User: What is the target?

Advisor: It is a thioesterase domain-containing protein from Bacillota, possibly just one domain of it.

User: Here is the target sequence: MNMIDQLNITDFQVFTDENSDKSVSKIYKFSSKMILSDFHAQPHGFLNGGASLALAEITAGMASNAIGSSQYFALGQSISANHLNSKKCEGFVNACGLLLKNGKRNHVWEIKITDENETLISQITVVNALVPQKNSDK

And the starting minibinder: SDEDKVSPLVLLLVEYIKERLRAFREEFGDLPLSLRFVINYVDEEPGYTVNVVINGEDVEITVEEH

Here is the predicted structure of the unmutated complex.
């Protein structure tokens, strides 16, 4: 079983706030859940910050690819994370992404990792490079 | 030592990203891409920060105590 399968990332979806005025740009968001097991634990039994990084990187990549709908391939360029609260390595966390910048060549995602009670565990920024699907110099 | 502060999950994520970068270079050619992690562990005594830079096959990891 590879790393992705062991992370137990579920319930991934990308959506927009369609209640807003249709004349303004779409605001893309995503949500997902990561079900915790011993795989996610640091030696003292709390959620490892590295698992939260992997969750953010993978879900932001999936979200950028979904928005592109095969027009481009998203590749992570940077991750900056603040681990703000500890979480016992049990139950689950939520990942909620907000697309801060829908650029031609980059996406900037803000991702909040929260526990079952909506307590903020980590705040993460992921920058994805967007590369056209055809092999070209562009 | 300071190597014990780098989670196995961070190391696995690094290898996953290196595989993606390798596959990308084979399909799309070289691009000057790097990935930087900054991880602050505030629930440790002392607290520490892990910095990871992935530049193609080159990986640099440093650990700074608070």
């Amino acid at each position: 079983m590879n790393m992705i399968d062991q992370l137990n990332i579920t319930d991934f979806q990308v959506f927009t706030d369609e209640n807003s005025d249709k004349s303004v740009s779409k605001i893309y968001k995503f949500s997902s859940k990561m079900i915790l097991s011993d795989f996610h634990a640091q030696p003292h039994g709390f959620l490892n910050g590295g698992a939260s990084l992997a969750l953010a990187e993978i879900t932001a990549g999936m979200a950028s690819n979904a928005i592109g709908s095969s027009q481009y391939f998203a590749l992570g360029q940077s991750i900056s994370a603040n681990h703000l609260n500890s979480k016992k390595c049990e139950g689950f966390v939520n990942a909620c992404g907000l697309l801060l910048k829908n650029g031609k060549r980059n996406h900037v995602w803000e991702i909040k990792i929260t526990d079952e009670n909506e307590t903020l565990i980590s705040q993460i920024t992921v920058v994805n490079a967007l590369v056209p699907q055809k092999n070209s110099d562009k | 030592s300071d190597e014990d502060k780098v989670s196995p999950l961070v190391l696995l994520l690094v290898e996953y990203i290196k595989e993606r970068l390798r596959a990308f270079r084979e399909e799309f050619g070289d691009l000057p891409l790097s990935l930087r992690f900054v991880i602050n562990y505030v629930d440790e005594e002392p607290g520490y920060t892990v910095n990871v830079v992935i530049n193609g096959e080159d990986v640099e990891i440093t650990v700074e105590e608070h």

Where is the site?

Advisor: It spans a target strand from F73 to H83, the following loop, and helical residues including F39, L53 and E57. All structures and outcomes here are computed, with no experimental check. Each design is compared with the best binder so far, the template.

User: How does V to L at position 42, in a binder loop, affect the favourability of binding?

Advisor: The start has no reliable pose, so V42's contacts are unknown. Predicted favourability rises sharply, making this the template. L42 packs against target N82 and L84 and forms a backbone hydrogen bond with H83. Its extra reach may anchor the loop.

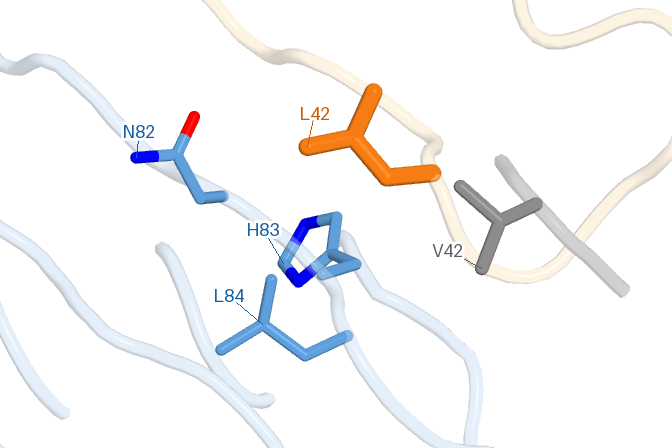
V to L at position 42, with the old side chain gray, the new one orange, and target N82, H83 and L84 blue. Throughout, dashed lines are the polar contacts of just the one model drawn; some don't hold up in repeat predictions, and the text doesn't count them.

User: What's the binding outcome of F to Y at position 28?

Advisor: F28, in the binder's helix, rests on target F73. No meaningful shift is predicted, so the template stays. Y28 touches target F73 and K134, and the shared aromatic ring probably does the same job.

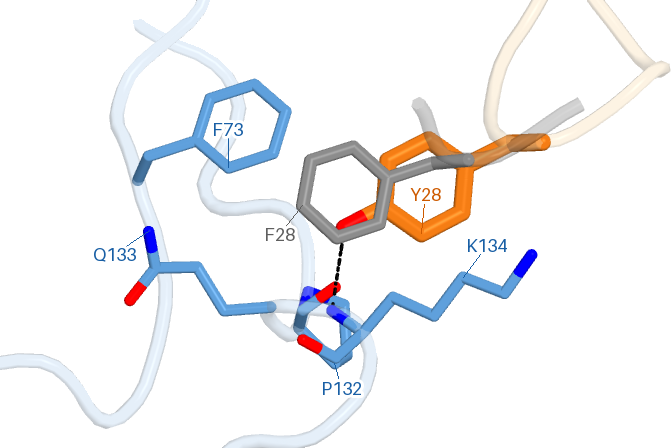
F to Y at position 28, beside target F73 and K134.

User: Tighter or looser after L to V at position 12?

Advisor: The binder's helical L12 contacts target F39. Binding is predicted to be looser. V12 meets target M3 instead, suggesting that valine is too short to reach F39.

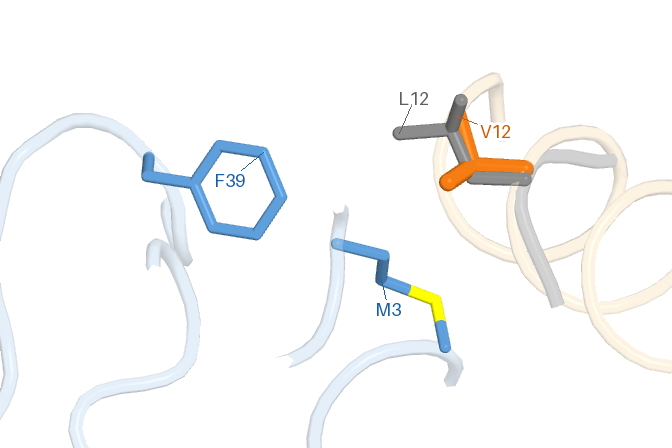
L to V at position 12, near target M3 and F39.

User: With Y to K at position 41, is the complex more or less stable?

Advisor: Y41, on the binder's strand, lies against target H83. The modelled complex is much less stable. K41 only grazes that histidine, and contacts shift elsewhere, with binder S7, F24 and F28 each losing a partner. A flat ring probably steadies the pose better than a flexible, charged chain.

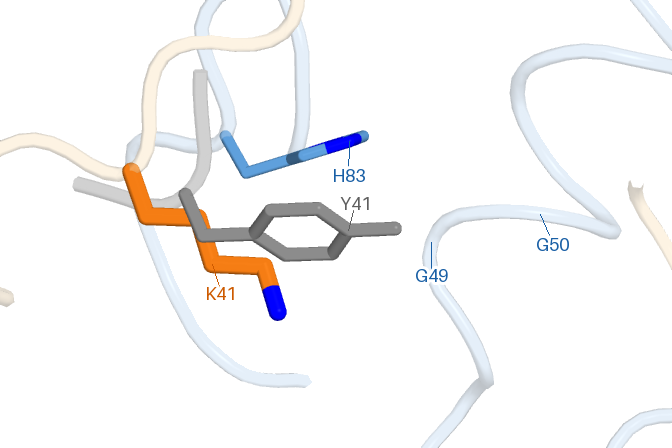
Y to K at position 41, with target G49, G50 and H83.

User: Does N to D at position 40, with L to V at position 42, make a tighter or looser binder than the template?

Advisor: Binder N40 hydrogen-bonds to target N82 and the backbone of A81 and H83, while binder L42 lies against target N82 and L84. The prediction is far looser, with no dependable pose. Restoring the starting valine could explain this, though the aspartate may contribute.

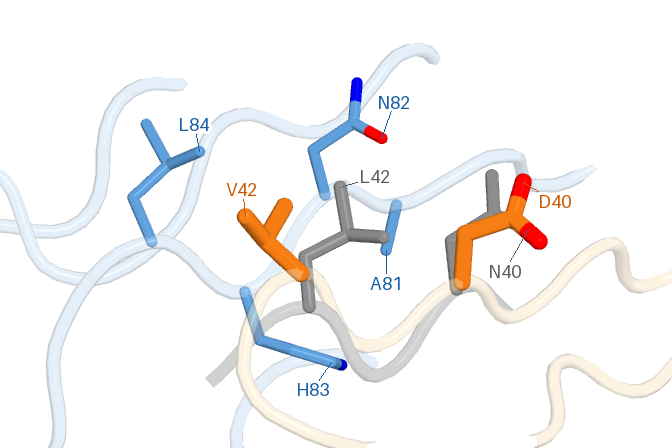
N to D at position 40 and L to V at position 42, along target A81 to L84.

User: What does I to V at position 17 do to the favourability of binding?

Advisor: I17, in the binder's helix, has no consistent target contact. Computed favourability is essentially unaffected, and I17 stays. V17 just brushes target E57, so the lost methyl group seems to matter little.

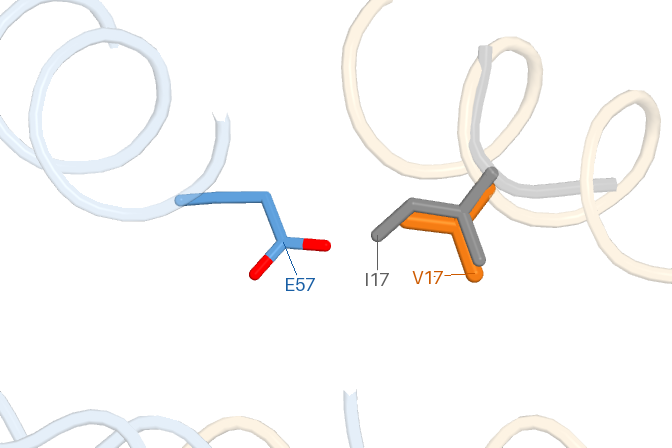
I to V at position 17, near target E57.

User: What comes of L to A at position 13 with F to W at position 24?

Advisor: In the binder's helix, L13 touches target L53 and A54, while F24 touches target F73, L75 and V131. A large reduction in binding is predicted, and the pose becomes uncertain. Alanine may leave a cavity, or tryptophan may crowd its neighbours, but the effects cannot be separated.

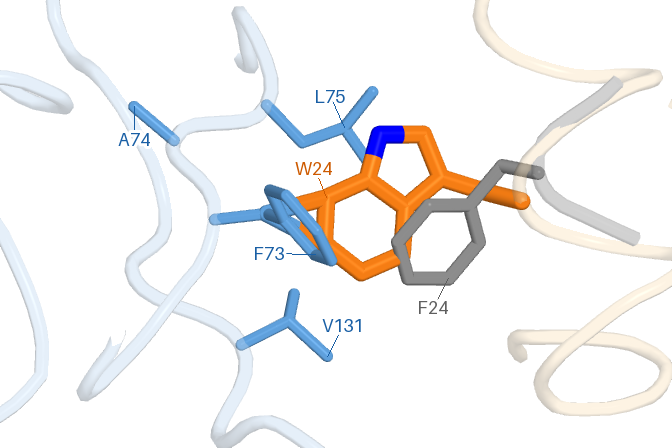
F to W at position 24, among target F73, L75 and V131.

User: Tighter or looser with L to Y at position 35 and N to D at position 40?

Advisor: On the binder's strand, L35 touches target G76, and N40 bonds to target A81, N82 and H83. Predicted binding is much looser. Y35 hydrogen-bonds to target E57 and lies along G76 to I79, while binder D40 keeps its backbone bonds but loses target N82. That loss or the burial of a hydroxyl might outweigh the added packing.

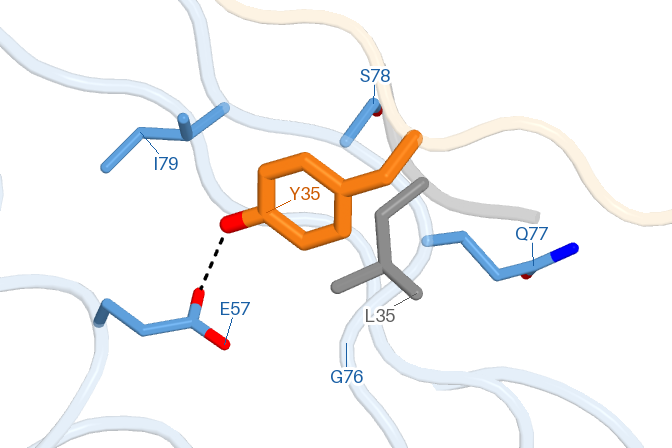
L to Y at position 35, with target E57 and G76 to I79.

User: Would L to F at both positions 13 and 35 make the complex more or less stable?

Advisor: Binder L13 sits on target L53 and A54, and binder L35 on target G76. The complex is predicted to be far more stable, and this design becomes the template. Both keep their partners, with F13 adding target M3, E57 and I79, and F35 adding target E57, Q77 and I79. The rings plausibly fill space between the target's helix and strand, though neither earns the credit alone.

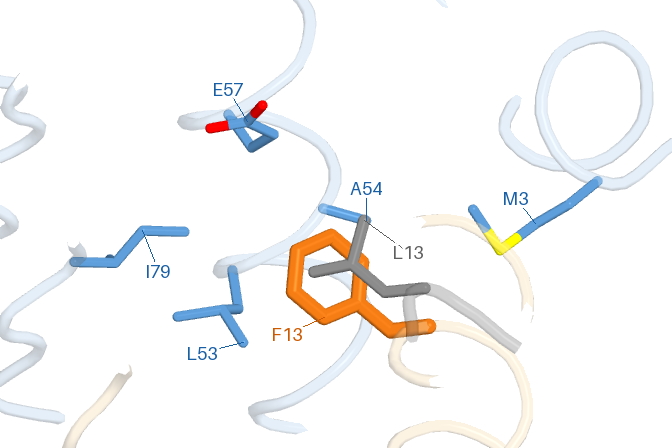
L to F at position 13, among target M3, L53, A54, E57 and I79.

User: Against that template, is D to A at position 43 tighter or looser?

Advisor: D43, in the binder's loop, bonds to target H83 through the backbone and touches N85. Predicted affinity about matches the template, which stays. A43 keeps both interactions, so the charge appears dispensable.

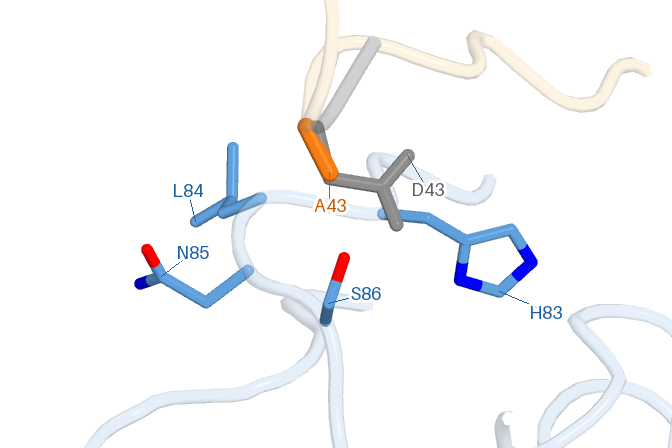
D to A at position 43, beside target H83 to S86.

User: How does favourability respond to L to N at position 42?

Advisor: Binder L42 nestles against target N82 and L84 and bonds to H83. Predicted favourability drops steeply, leaving no trustworthy pose. Asparagine is similar in size but polar, so this spot probably needs nonpolar packing.

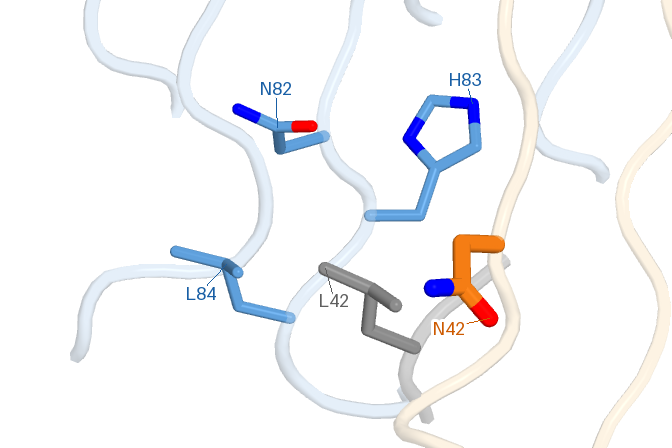
L to N at position 42, overlaid on the template's pose by target N82, H83 and L84.

User: What's the outcome of I to Q at position 39 with L to P at position 42?

Advisor: I39, on the binder's strand, touches target L53 and H83, and binder L42 spans target N82 to L84. No real shift in binding is predicted, so neither replacement is kept. Q39 retains target L53 and hydrogen-bonds to H83 and the G50 backbone. P42 makes only glancing contact, and binder D43 loses target H83 and N85. Gains on the strand may offset losses in the loop.

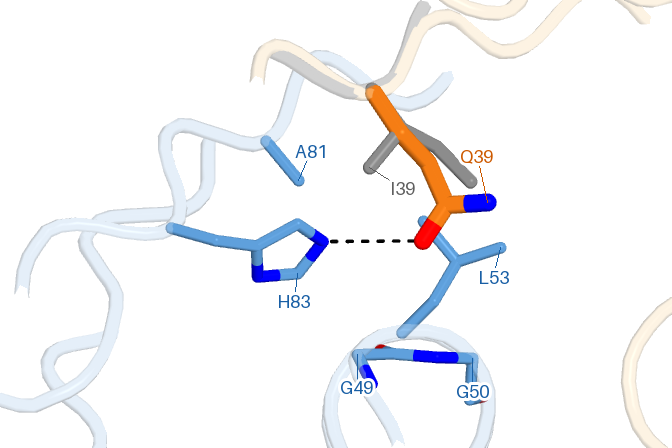
I to Q at position 39, near target G50, L53 and H83.

User: Tighter or looser after R to E at position 36?

Advisor: R36, on the binder's strand, pairs with the backbone of target Q77 and I79. Binding is expected to be far looser, and no clear pose emerges. Backbone contacts alone don't explain this, though the reversed charge may be responsible.

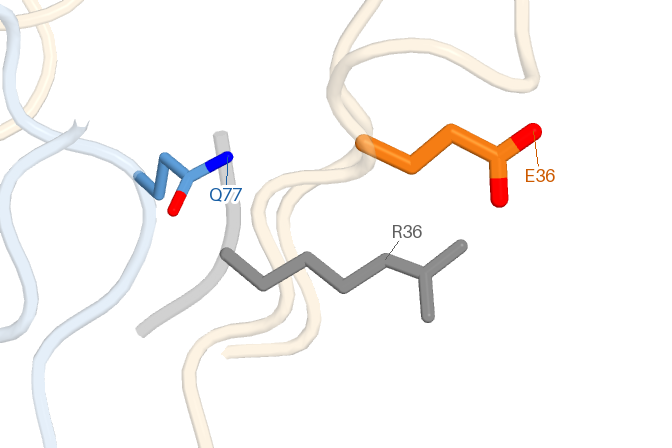
R to E at position 36, overlaid on the template's pose by target Q77.

User: Is the complex more or less stable with F to V at position 28 and I to Q at position 39?

Advisor: Binder F28 touches target F73 and K134, and binder I39 touches target L53 and H83. It is computed to be more stable, and both replacements enter the template. V28 meets target V131, while binder E27 picks up target F73. Q39 keeps target L53 and hydrogen-bonds to H83. A polar partner may suit that histidine, but neither replacement is tested alone.

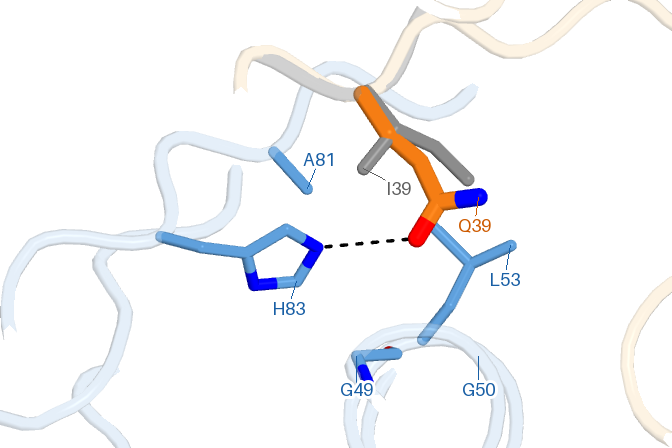
I to Q at position 39, with target L53, A81 and H83.

User: Does F to H at position 35 give a tighter or looser binder than this template?

Advisor: Binder F35 covers target E57, G76, Q77 and I79. The design is predicted to be looser. H35 hydrogen-bonds to target E57 and still lines the strand, suggesting that a polar bond here cannot make up for a hydrophobic ring.

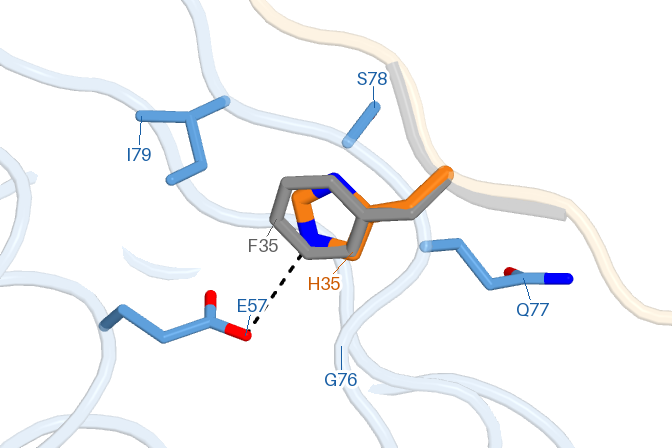
F to H at position 35, beside target E57 and G76 to I79.

User: How is favourability affected by L to A at position 9 with V to H at position 28?

Advisor: The binder's helical L9 sits among target F39, H40, N48, G50 and A51, and binder V28 touches target V131. Predicted favourability falls greatly. A9 retains only target N48, and H28 switches to target F73. Emptying the leucine's pocket is a likely cause, although the histidine may share the blame.

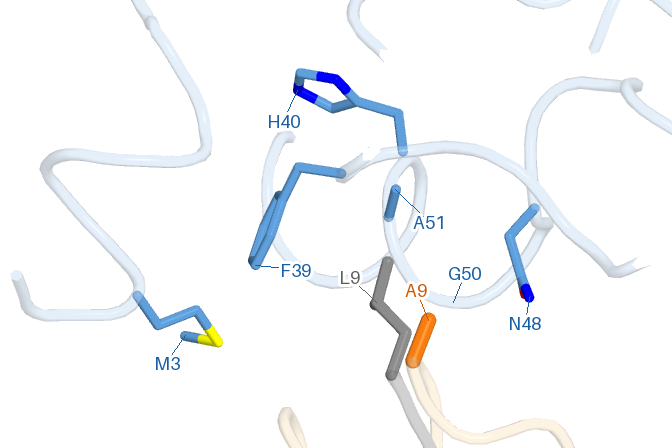
L to A at position 9, among target F39, H40, N48, G50 and A51.

User: What happens to binding with L to F at position 9 and R to K at position 36?

Advisor: Binder L9 fills that same pocket, and binder R36 pairs with target Q77 and I79. A reduction is predicted. F9 gains target M3 and L7 but loses H40, while K36 keeps the backbone bonds and touches target S78. Binder R20 and D43 lose hydrogen bonds to target A74 and S86, respectively. The bulkier ring may displace the binder, or lysine may substitute imperfectly for arginine.

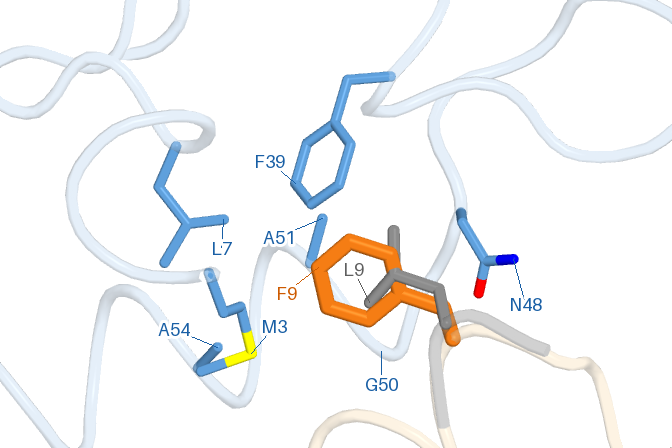
L to F at position 9, near target M3, L7, F39 and N48.

User: Which design comes out best overall?

Advisor: The one combining V to L at position 42, L to F at positions 13 and 35, F to V at position 28 and I to Q at position 39. It is predicted to bind far better than the start, with a confidently modelled interface.

Its sequence is: SDEDKVSPLVLLFVEYIKERLRAFREEVGDLPLSFRFVQNYLDEEPGYTVNVVINGEDVEITVEEH

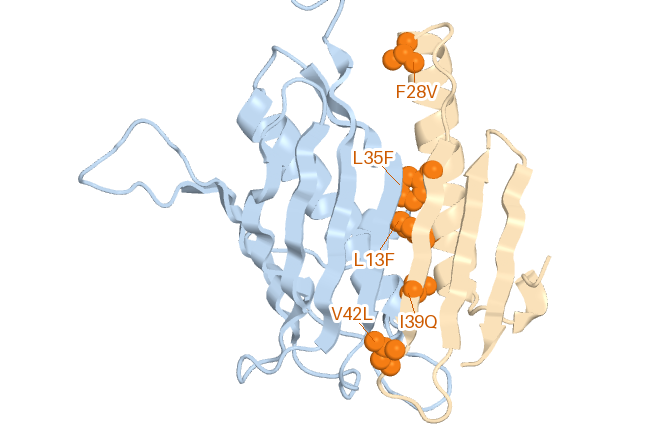
The final complex, with the target pale blue, the binder pale orange and side chains differing from the start as orange spheres.

User: What does this target want from a binder?

Advisor: The predictions favour a binder strand that pairs with target Q77 to H83 through the backbone at binder positions 36, 38 and 40, alongside a helix supplying hydrophobic packing. In the binder, they favour leucine at 9, 12 and 42, phenylalanine at 13 and 35, tyrosine at 41 and arginine at 36. Glutamine at 39 with valine at 28 also helps, and F24 and N40 seem worth keeping, though the evidence for these, as for 9 and 13, comes from paired replacements. Positions 17 and 43 tolerate the smaller residues tried.

The predictions argue against shrinking the helix's packing residues at 9, 12 and 13, and against polar rings at 35, acids at 36 or 40, lysine at 41, and valine or asparagine at 42.